Student: What surface does this minibinder cover on its target, a DUF2383 domain-containing protein from Chitinophaga?

Tutor: A mostly helical face, with leucines and aromatic side chains flanked by charged ones. The structures and binding outcomes here all come from computation, and none is measured in an assay.

Student: Here is the target: MIMYTDLVSTLNDLVRVNNDRSAGYATAAGQTDEPGLQHIFQSMADQSREYAFELNRLLKDMGSEEEVDTSLGGDLYRTWMDLKADFTANSDTSILASCEYGEDVTLRVYNMALTNEIEIPQHVLDVITRQYGELKLSHDRIKKHRDLNKAIK

And the 87-residue starting binder, the current lead: MLTEEEVFSIELTDASIDEMFDILIEIAREATDDPEILARVIAKLRRLAELYKKYLTPGNNGYLKIMWLAQQDFLEEQARKNREAKQ

The two are predicted to dock like this:
């Protein structure tokens, strides 16, 4: 059905962005020497891995096709992160700024899914809405750490 | 610089992807005065264009456009910071 294909496409994009976000935060955790930031970045990576798992379960329950190709966004996201590092003069502040931009991409994908005119079953919508709300809190947390780090240094 | 509406109106092809990344390269020239940084950034933007061409499918069209817009936002912010640093 065309309607189910549109929802499947939407969920696939949410899986893609979460896989990319998880890989991006794993990279960020390897770039910083501060244990507090390492812990935060790992928790954000774990958050996205859990979200991708939940979304893939929804896809399977709908009788959808094979799992989304996750290698695409990882390569793009890592190259993009490496590009941002070229502008770095302060590793932790630059890392946090890059994470904030990654959060913006993620929130854009979720917002487009939630404002799309496709029909979304309520139980799927509940999952997406909860994940979006939690991601907004994660974005605020990263922004606060970036602002605090900038103010100290 | 392209708006979100303009980007979502583009049919992604090898040619239009190259044109979109040429736009990002021009922004990058304003984002740094350091020729070593610029050379590395240009190389990575060209690599990103090749990755777009390699991995483009009908299913990821929108996702690739969203990522491109984020790349433009980042480079414009760096260009703004570079202009302000010269005041």
């Amino acid at each position: 059905m065309i309607m189910y294909t549109d929802l499947v496409s939407t969920l696939n994009d949410l899986v893609r962005v979460n896989n990319d976000r998880s890989a991006g935060y794993a990279t960020a955790a390897g770039q910083t020497d501060e244990p507090g930031l390492q812990h935060i970045f790992q928790s954000m990576a774990d958050q996205s891995r859990e979200y991708a798992f939940e979304l893939n379960r929804l896809l399977k329950d709908m009788g959808s096709e094979e799992e989304v190709d996750t290698s695409l966004g990882g390569d793009l996201y890592r190259t993009w992160m490496d590009l941002k590092a070229d502008f770095t003069a302060n590793s932790d502040t630059s890392i946090l700024a890059s994470c904030e931009y990654g959060e913006d991409v993620t929130l854009r994908v979720y917002n487009m899914a939630l404002t799309n005119e496709i029909e979304i079953p309520q139980h799927v919508l509940d999952v997406i809405t909860r994940q979006y709300g939690e991601l907004k809190l994660s974005h605020d947390r990263i922004k606060k750490h970036r602002d605090l780090n900038k103010a100290i240094k | 610089m392209l708006t979100e509406e303009e980007v979502f109106s583009i049919e992604l092809t090898d040619a239009s992807i190259d044109e979109m990344f040429d736009i990002l390269i021009e922004i990058a020239r304003e984002a740094t005065d350091d020729p070593e940084i610029l050379a590395r950034v240009i190389a990575k933007l060209r690599r990103l264009a090749e990755l777009y061409k390699k991995y483009l499918t009908p299913g990821n069209n929108g996702y690739l456009k969203i990522m491109w817009l984020a790349q433009q936002d980042f480079l414009e912010e760096q260009a703004r910071k570079n202009r302000e640093a010269k005041q």

Tutor: The binder's third and fourth helices supply most of the contacts. They cover the target's hydrophobic Leu76, Trp80, Leu83 and Phe87 and form salt bridges with its Asp86 and Arg108.

Student: Is M67I, in the binder's fourth helix, a predicted improvement?

Tutor: No, it's on par, so it isn't kept. Met67 rests against the target's Leu76, while the branched isoleucine meets Trp80 and Val105 instead. Binder Leu48 also loses Leu76. One hydrophobic fit seems to be traded for another of similar value.

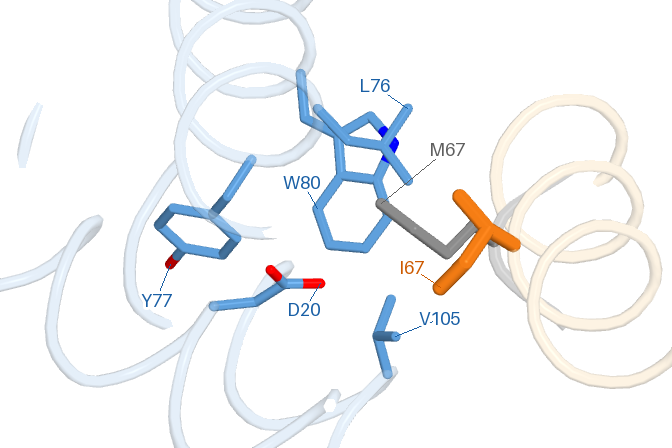
M67I near the target's Leu76, Trp80 and Val105, with the old side chain gray, the new one orange and target residues blue. In every panel, a dashed line is a polar contact in that particular model; the text counts only contacts that most of the models share.

Student: If L48Y, in the third helix, were the only change, would predicted binding stay the same?

Tutor: No, it would decrease. Leu48 covers the target's Leu76 and Thr79. Tyrosine gives up Leu76, reaches Leu83 and hydrogen-bonds to the backbone of Arg78, while binder Lys44 and Leu45 lose their hold on Leu83. The larger ring probably disturbs its neighbors' packing.

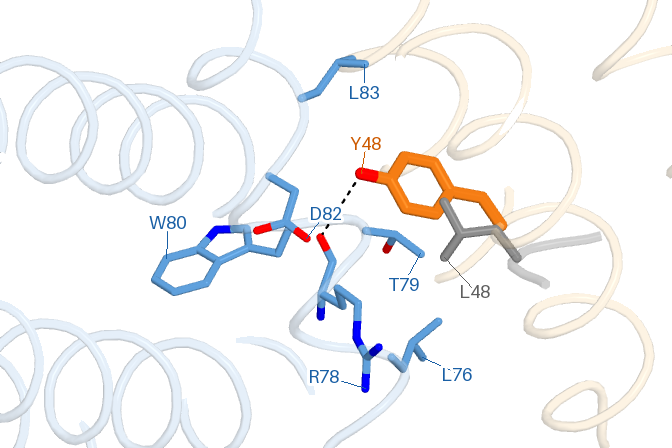
L48Y with the target's Leu76, Arg78, Thr79 and Leu83.

Student: Would Y52M, in the third helix, with A70L, in the fourth, be a gain or a loss?

Tutor: A large predicted loss. In the current lead, Tyr52 lies against the target's Leu76, and Ala70 only grazes Val105 and Arg108. The variant can't be placed reliably on the target, so its contacts are unknown. Removing the ring or crowding position 70 could be responsible.

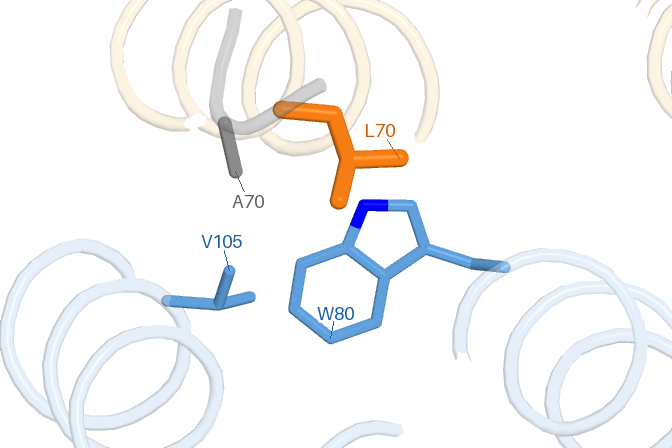
A70L laid onto the earlier design's pose, beside the target's Trp80 and Val105.

Student: What is the net effect of K44P, in the third helix?

Tutor: A net loss in predicted binding. Lys44 lies along the target's Asp82 and Leu83 and forms a salt bridge with Asp86. Proline keeps only Leu83. It has no charge to offer these aspartates and tends to disrupt helices, and both may matter.

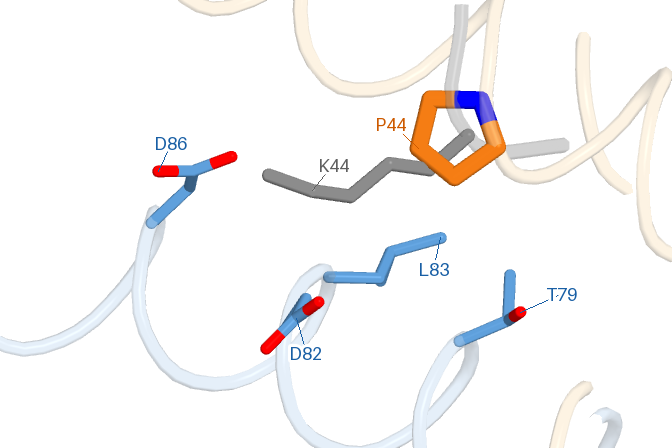
K44P with the target's Asp82, Leu83 and Asp86.

Student: Is Q78E, in the fourth helix, worth synthesizing for tighter binding?

Tutor: Probably not; predicted binding looks unchanged. Glutamine and glutamate have similar shapes, and both lean on the target's Phe87. Elsewhere, binder Tyr55 loses its hydrogen bond to target Asp75, with little apparent cost.

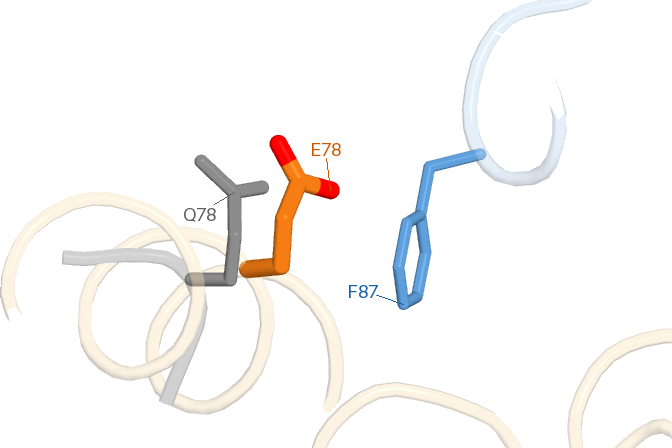
Q78E beside the target's Phe87.

Student: Say what E77W, next door, does to the interaction.

Tutor: It is predicted to loosen it greatly. Glu77 only brushes the target's Tyr101, and the tryptophan variant has no dependable pose. The bulky ring may not fit, or the lost charge may matter, but the contacts can't tell us.

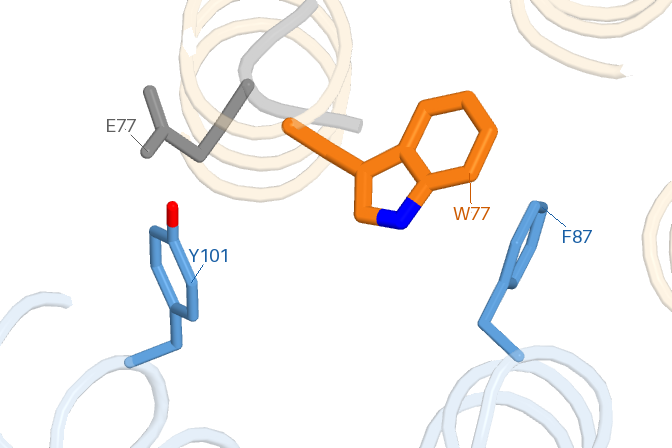
E77W laid onto the earlier design's pose, near the target's Phe87 and Tyr101.

Student: Does F74W, also in the fourth helix, improve on the current lead?

Tutor: No, its predicted binding is on par. Phe74 sits among the target's Leu83, Lys84, Phe87 and Tyr101. Tryptophan keeps Lys84 and Phe87, and exchanges the others for Trp80. This aromatic patch appears to accept either ring. The starting design remains the current lead.

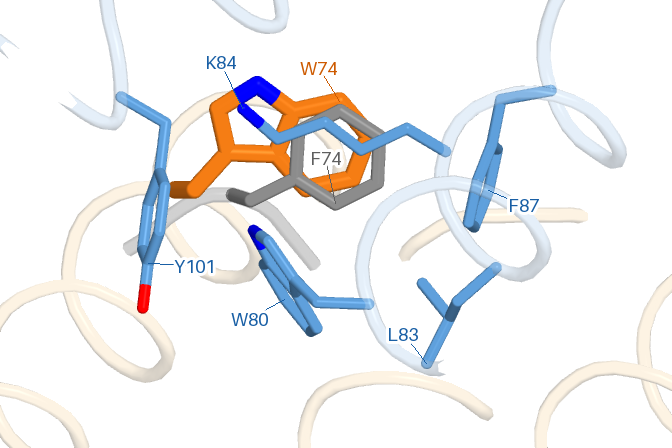
F74W among the target's Trp80, Leu83, Lys84, Phe87 and Tyr101.

Student: With A31V, in the second helix, and F74I as the only differences, would binding hold?

Tutor: No, it is expected to decrease. Ala31 touches the target's Phe87, but valine finds no stable partner, and neighboring Thr32 loses Phe87 too. Ile74 retains only Tyr101. Uncovering Phe87 is a plausible cause, though both substitutions take part in that.

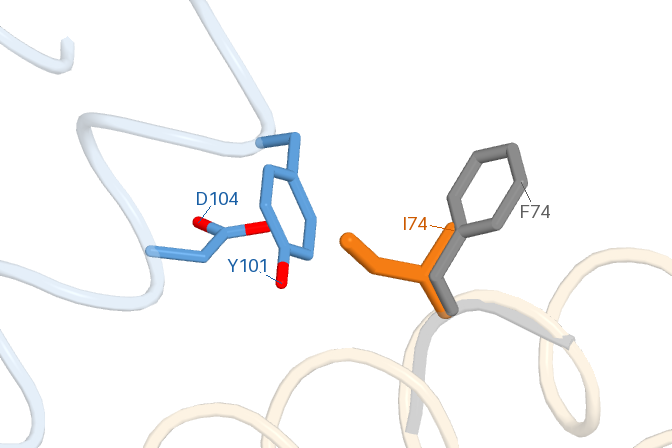
F74I near the target's Tyr101 and Asp104, with the old binder laid onto the new pose.

Student: Would F8Y, in the first helix, with V41I, in the third, be a gain or a loss?

Tutor: Neither one, by prediction. Phe8 rests on the target's Met112, whereas Tyr8 makes no lasting contact. Ile41 covers the target's Leu83 and Phe87 just as valine does, so there seems to be room for a slightly larger hydrophobic group.

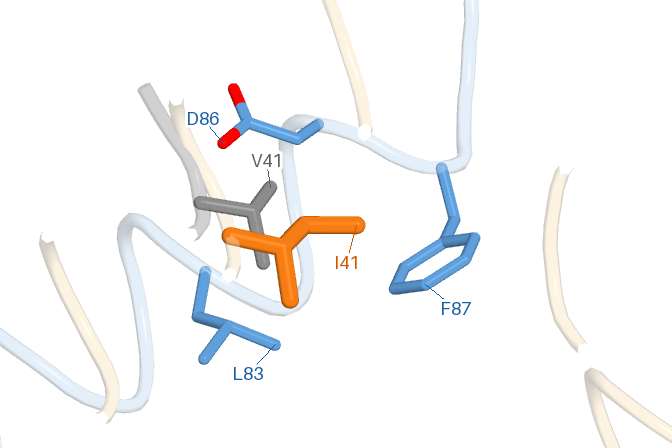
V41I with the target's Leu83, Asp86 and Phe87.

Student: And the net effect of F8Y alone?

Tutor: No net effect is predicted. Tyrosine leaves the target's Met112 and only skims Arg108. That suggests the original contact contributes little.

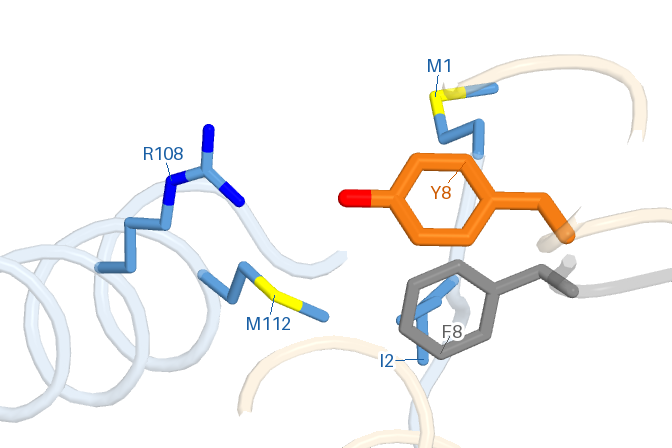
F8Y near the target's Arg108 and Met112.

Student: Is A70V together with F74W worth synthesizing?

Tutor: Yes, likely worth it: predicted binding improves, and this becomes the current lead. Where Ala70 hardly reaches the target, valine nestles against its Tyr101, Asp104, Val105 and Arg108. Trp74 again meets Trp80, Lys84 and Phe87, and binder Glu4 gains a salt bridge to target Arg108.

Since F74W alone is neutral, I infer that valine makes the difference by filling a gap, though it may need the tryptophan. Leucine could be too large here, but its pairing with Y52M leaves that open.

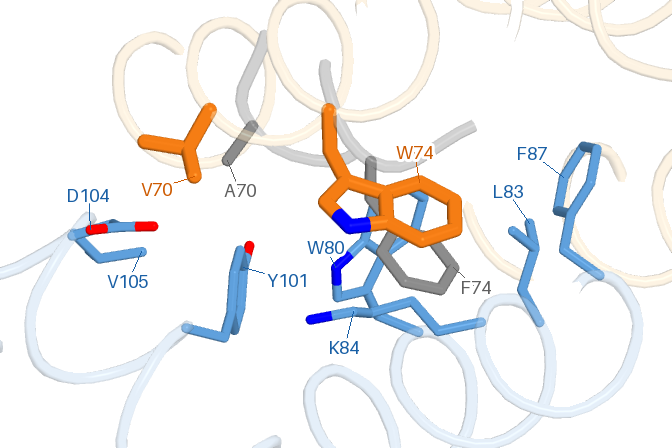
A70V and F74W with the target's Trp80, Lys84, Phe87, Tyr101, Asp104 and Val105.

Student: What does F8Y with G59L, in the loop before the fourth helix, do to the interaction?

Tutor: It loosens it, according to the prediction. Tyr8 keeps the contact with target Met112. Gly59 makes a backbone hydrogen bond to the target's Arg16, while leucine loses it and only brushes Ser9, Asp13 and Arg16. F8Y is neutral in the earlier design, so suspicion falls on G59L. The loop may need glycine's flexibility.

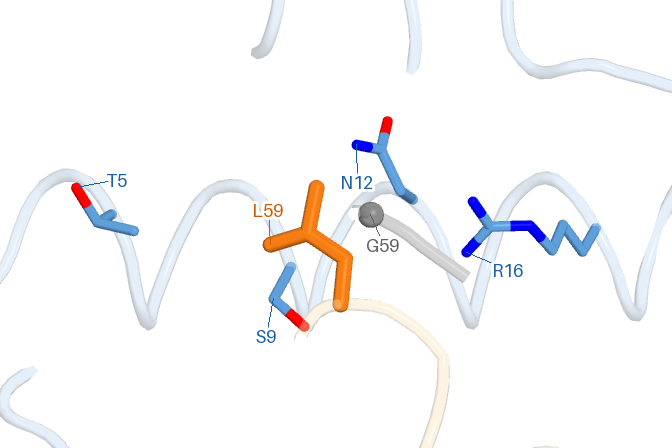
G59L near the target's Ser9 and Arg16.

Student: Is Y63N, in the fourth helix, an improvement?

Tutor: No, predicted binding falls sharply. Tyr63 fits among the target's Arg16, Val17, Asp20, Leu72 and Val109, and hydrogen-bonds to Asp20 and Tyr77. Asparagine manages only a hydrogen bond to the backbone of Asp13. It is probably too short and polar for a site that suits a ring with a hydroxyl tip.

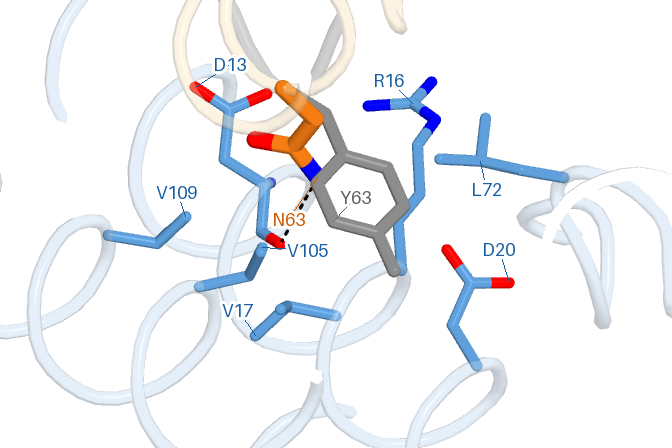
Y63N with the target's Asp13, Arg16, Val17, Asp20, Leu72 and Val109.

Student: If only I37E and K44Y, both in the third helix, were changed, would binding stay the same?

Tutor: No, it is modelled as much weaker. Ile37 just reaches the target's Asp86, and glutamate skims Asp86 and Phe87. Tyr44 still lies along Asp82 and Leu83 and touches Asp86, but the salt bridge is gone. Removing a positive charge and adding a negative one beside these aspartates likely hurts, though this step can't divide the blame.

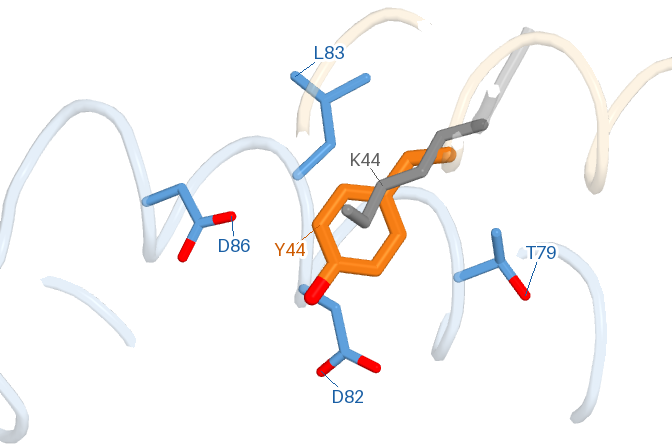
K44Y with the target's Thr79, Asp82, Leu83 and Asp86.

Student: Would Y63Q with W74V be a gain or a loss?

Tutor: A large loss in computed binding. Gln63 keeps the target's Leu72 and Val109 but neither of tyrosine's hydrogen bonds. Val74 touches Trp80, Lys84 and Tyr101, but loses Phe87. Both results echo earlier ring removals at these positions, and either substitution could account for the drop.

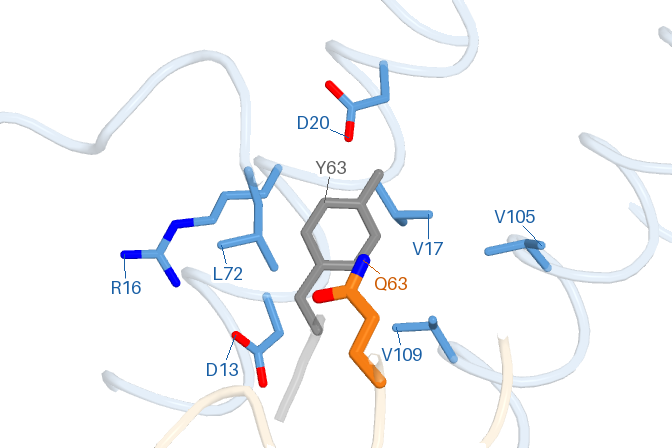
Y63Q among the target's Arg16, Val17, Asp20, Leu72 and Val109.

Student: What is the net effect of A31T with K44R?

Tutor: No net effect on predicted binding, so the current lead stays. Thr31 touches the target's Phe87 as alanine does. Arg44 preserves the salt bridge to Asp86 and adds a hydrogen bond to the backbone of Thr79. Set beside proline and tyrosine, this suggests that a long, positive side chain is what position 44 needs.

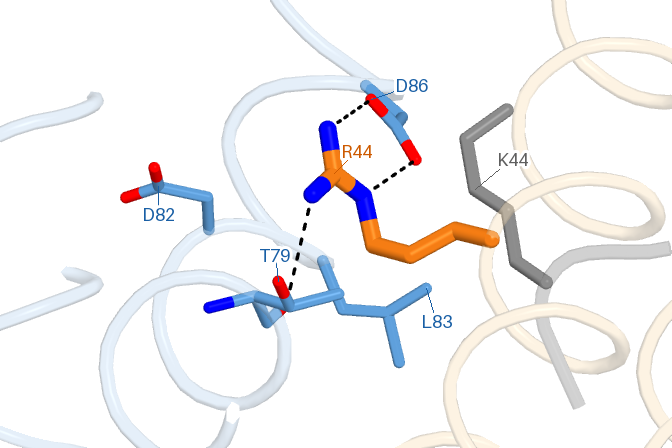
K44R with the target's Thr79, Asp82, Leu83 and Asp86.

Student: Is M67I worth synthesizing on the current lead, with Val70 and Trp74 in place?

Tutor: Yes, likely worth it: binding is predicted to improve, and the substitution is kept. Here Met67 lies against the target's Leu76 and Tyr77, with a backbone hydrogen bond to Tyr101. Isoleucine only grazes Leu72, Tyr101 and Val105, so the contacts don't explain the gain. Because M67I is neutral in the starting design, its benefit seems to depend on the new neighbors.

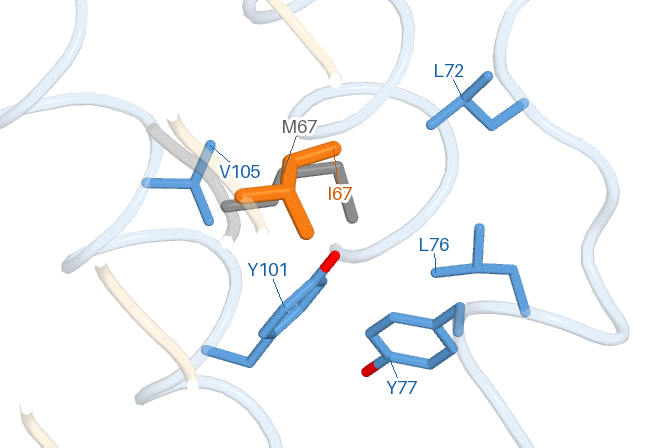
M67I with the target's Leu72, Leu76, Tyr77, Tyr101 and Val105.

Student: Which design is best overall?

Tutor: This one, carrying M67I, A70V and F74W: MLTEEEVFSIELTDASIDEMFDILIEIAREATDDPEILARVIAKLRRLAELYKKYLTPGNNGYLKIIWLVQQDWLEEQARKNREAKQ

Its predicted binding is far better than the starting design's, and its interface is modelled with confidence.

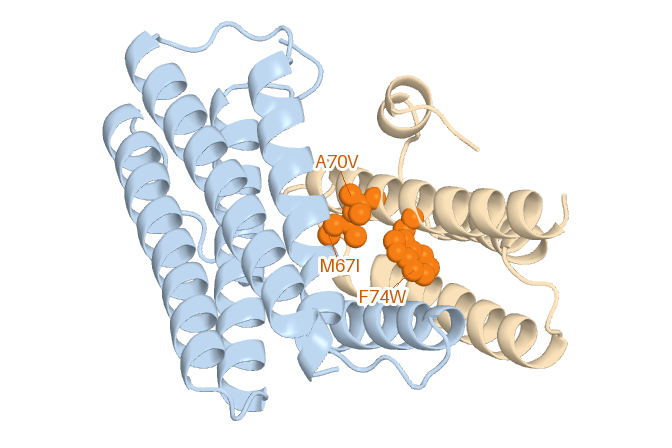
The whole final complex, with the target pale blue, the binder pale orange and side chains that differ from the start as orange spheres.

Student: So what does this target want from a binder?

Tutor: On the binder's fourth helix, the predictions favor tyrosine at 63, reaching the target's Asp20, and valine at 70, against its Val105 and Arg108. They favor an aromatic ring at 74, by the target's Trp80 and Phe87, and isoleucine at 67 once Val70 and Trp74 are present.

On the third helix, they favor lysine or arginine at 44, facing the target's Asp86, and leucine at 48, over its Leu76 and Thr79. Glycine appears to suit loop position 59. The conservative changes at 8, 41 and 78 make little difference.

They argue against a short polar side chain at 63, proline at 44, tyrosine at 48 and tryptophan at 77. Less certainly, since the evidence comes from paired substitutions, they also disfavor smaller aliphatic side chains at 74, negative charge near the target's Asp86, and Met52 combined with Leu70.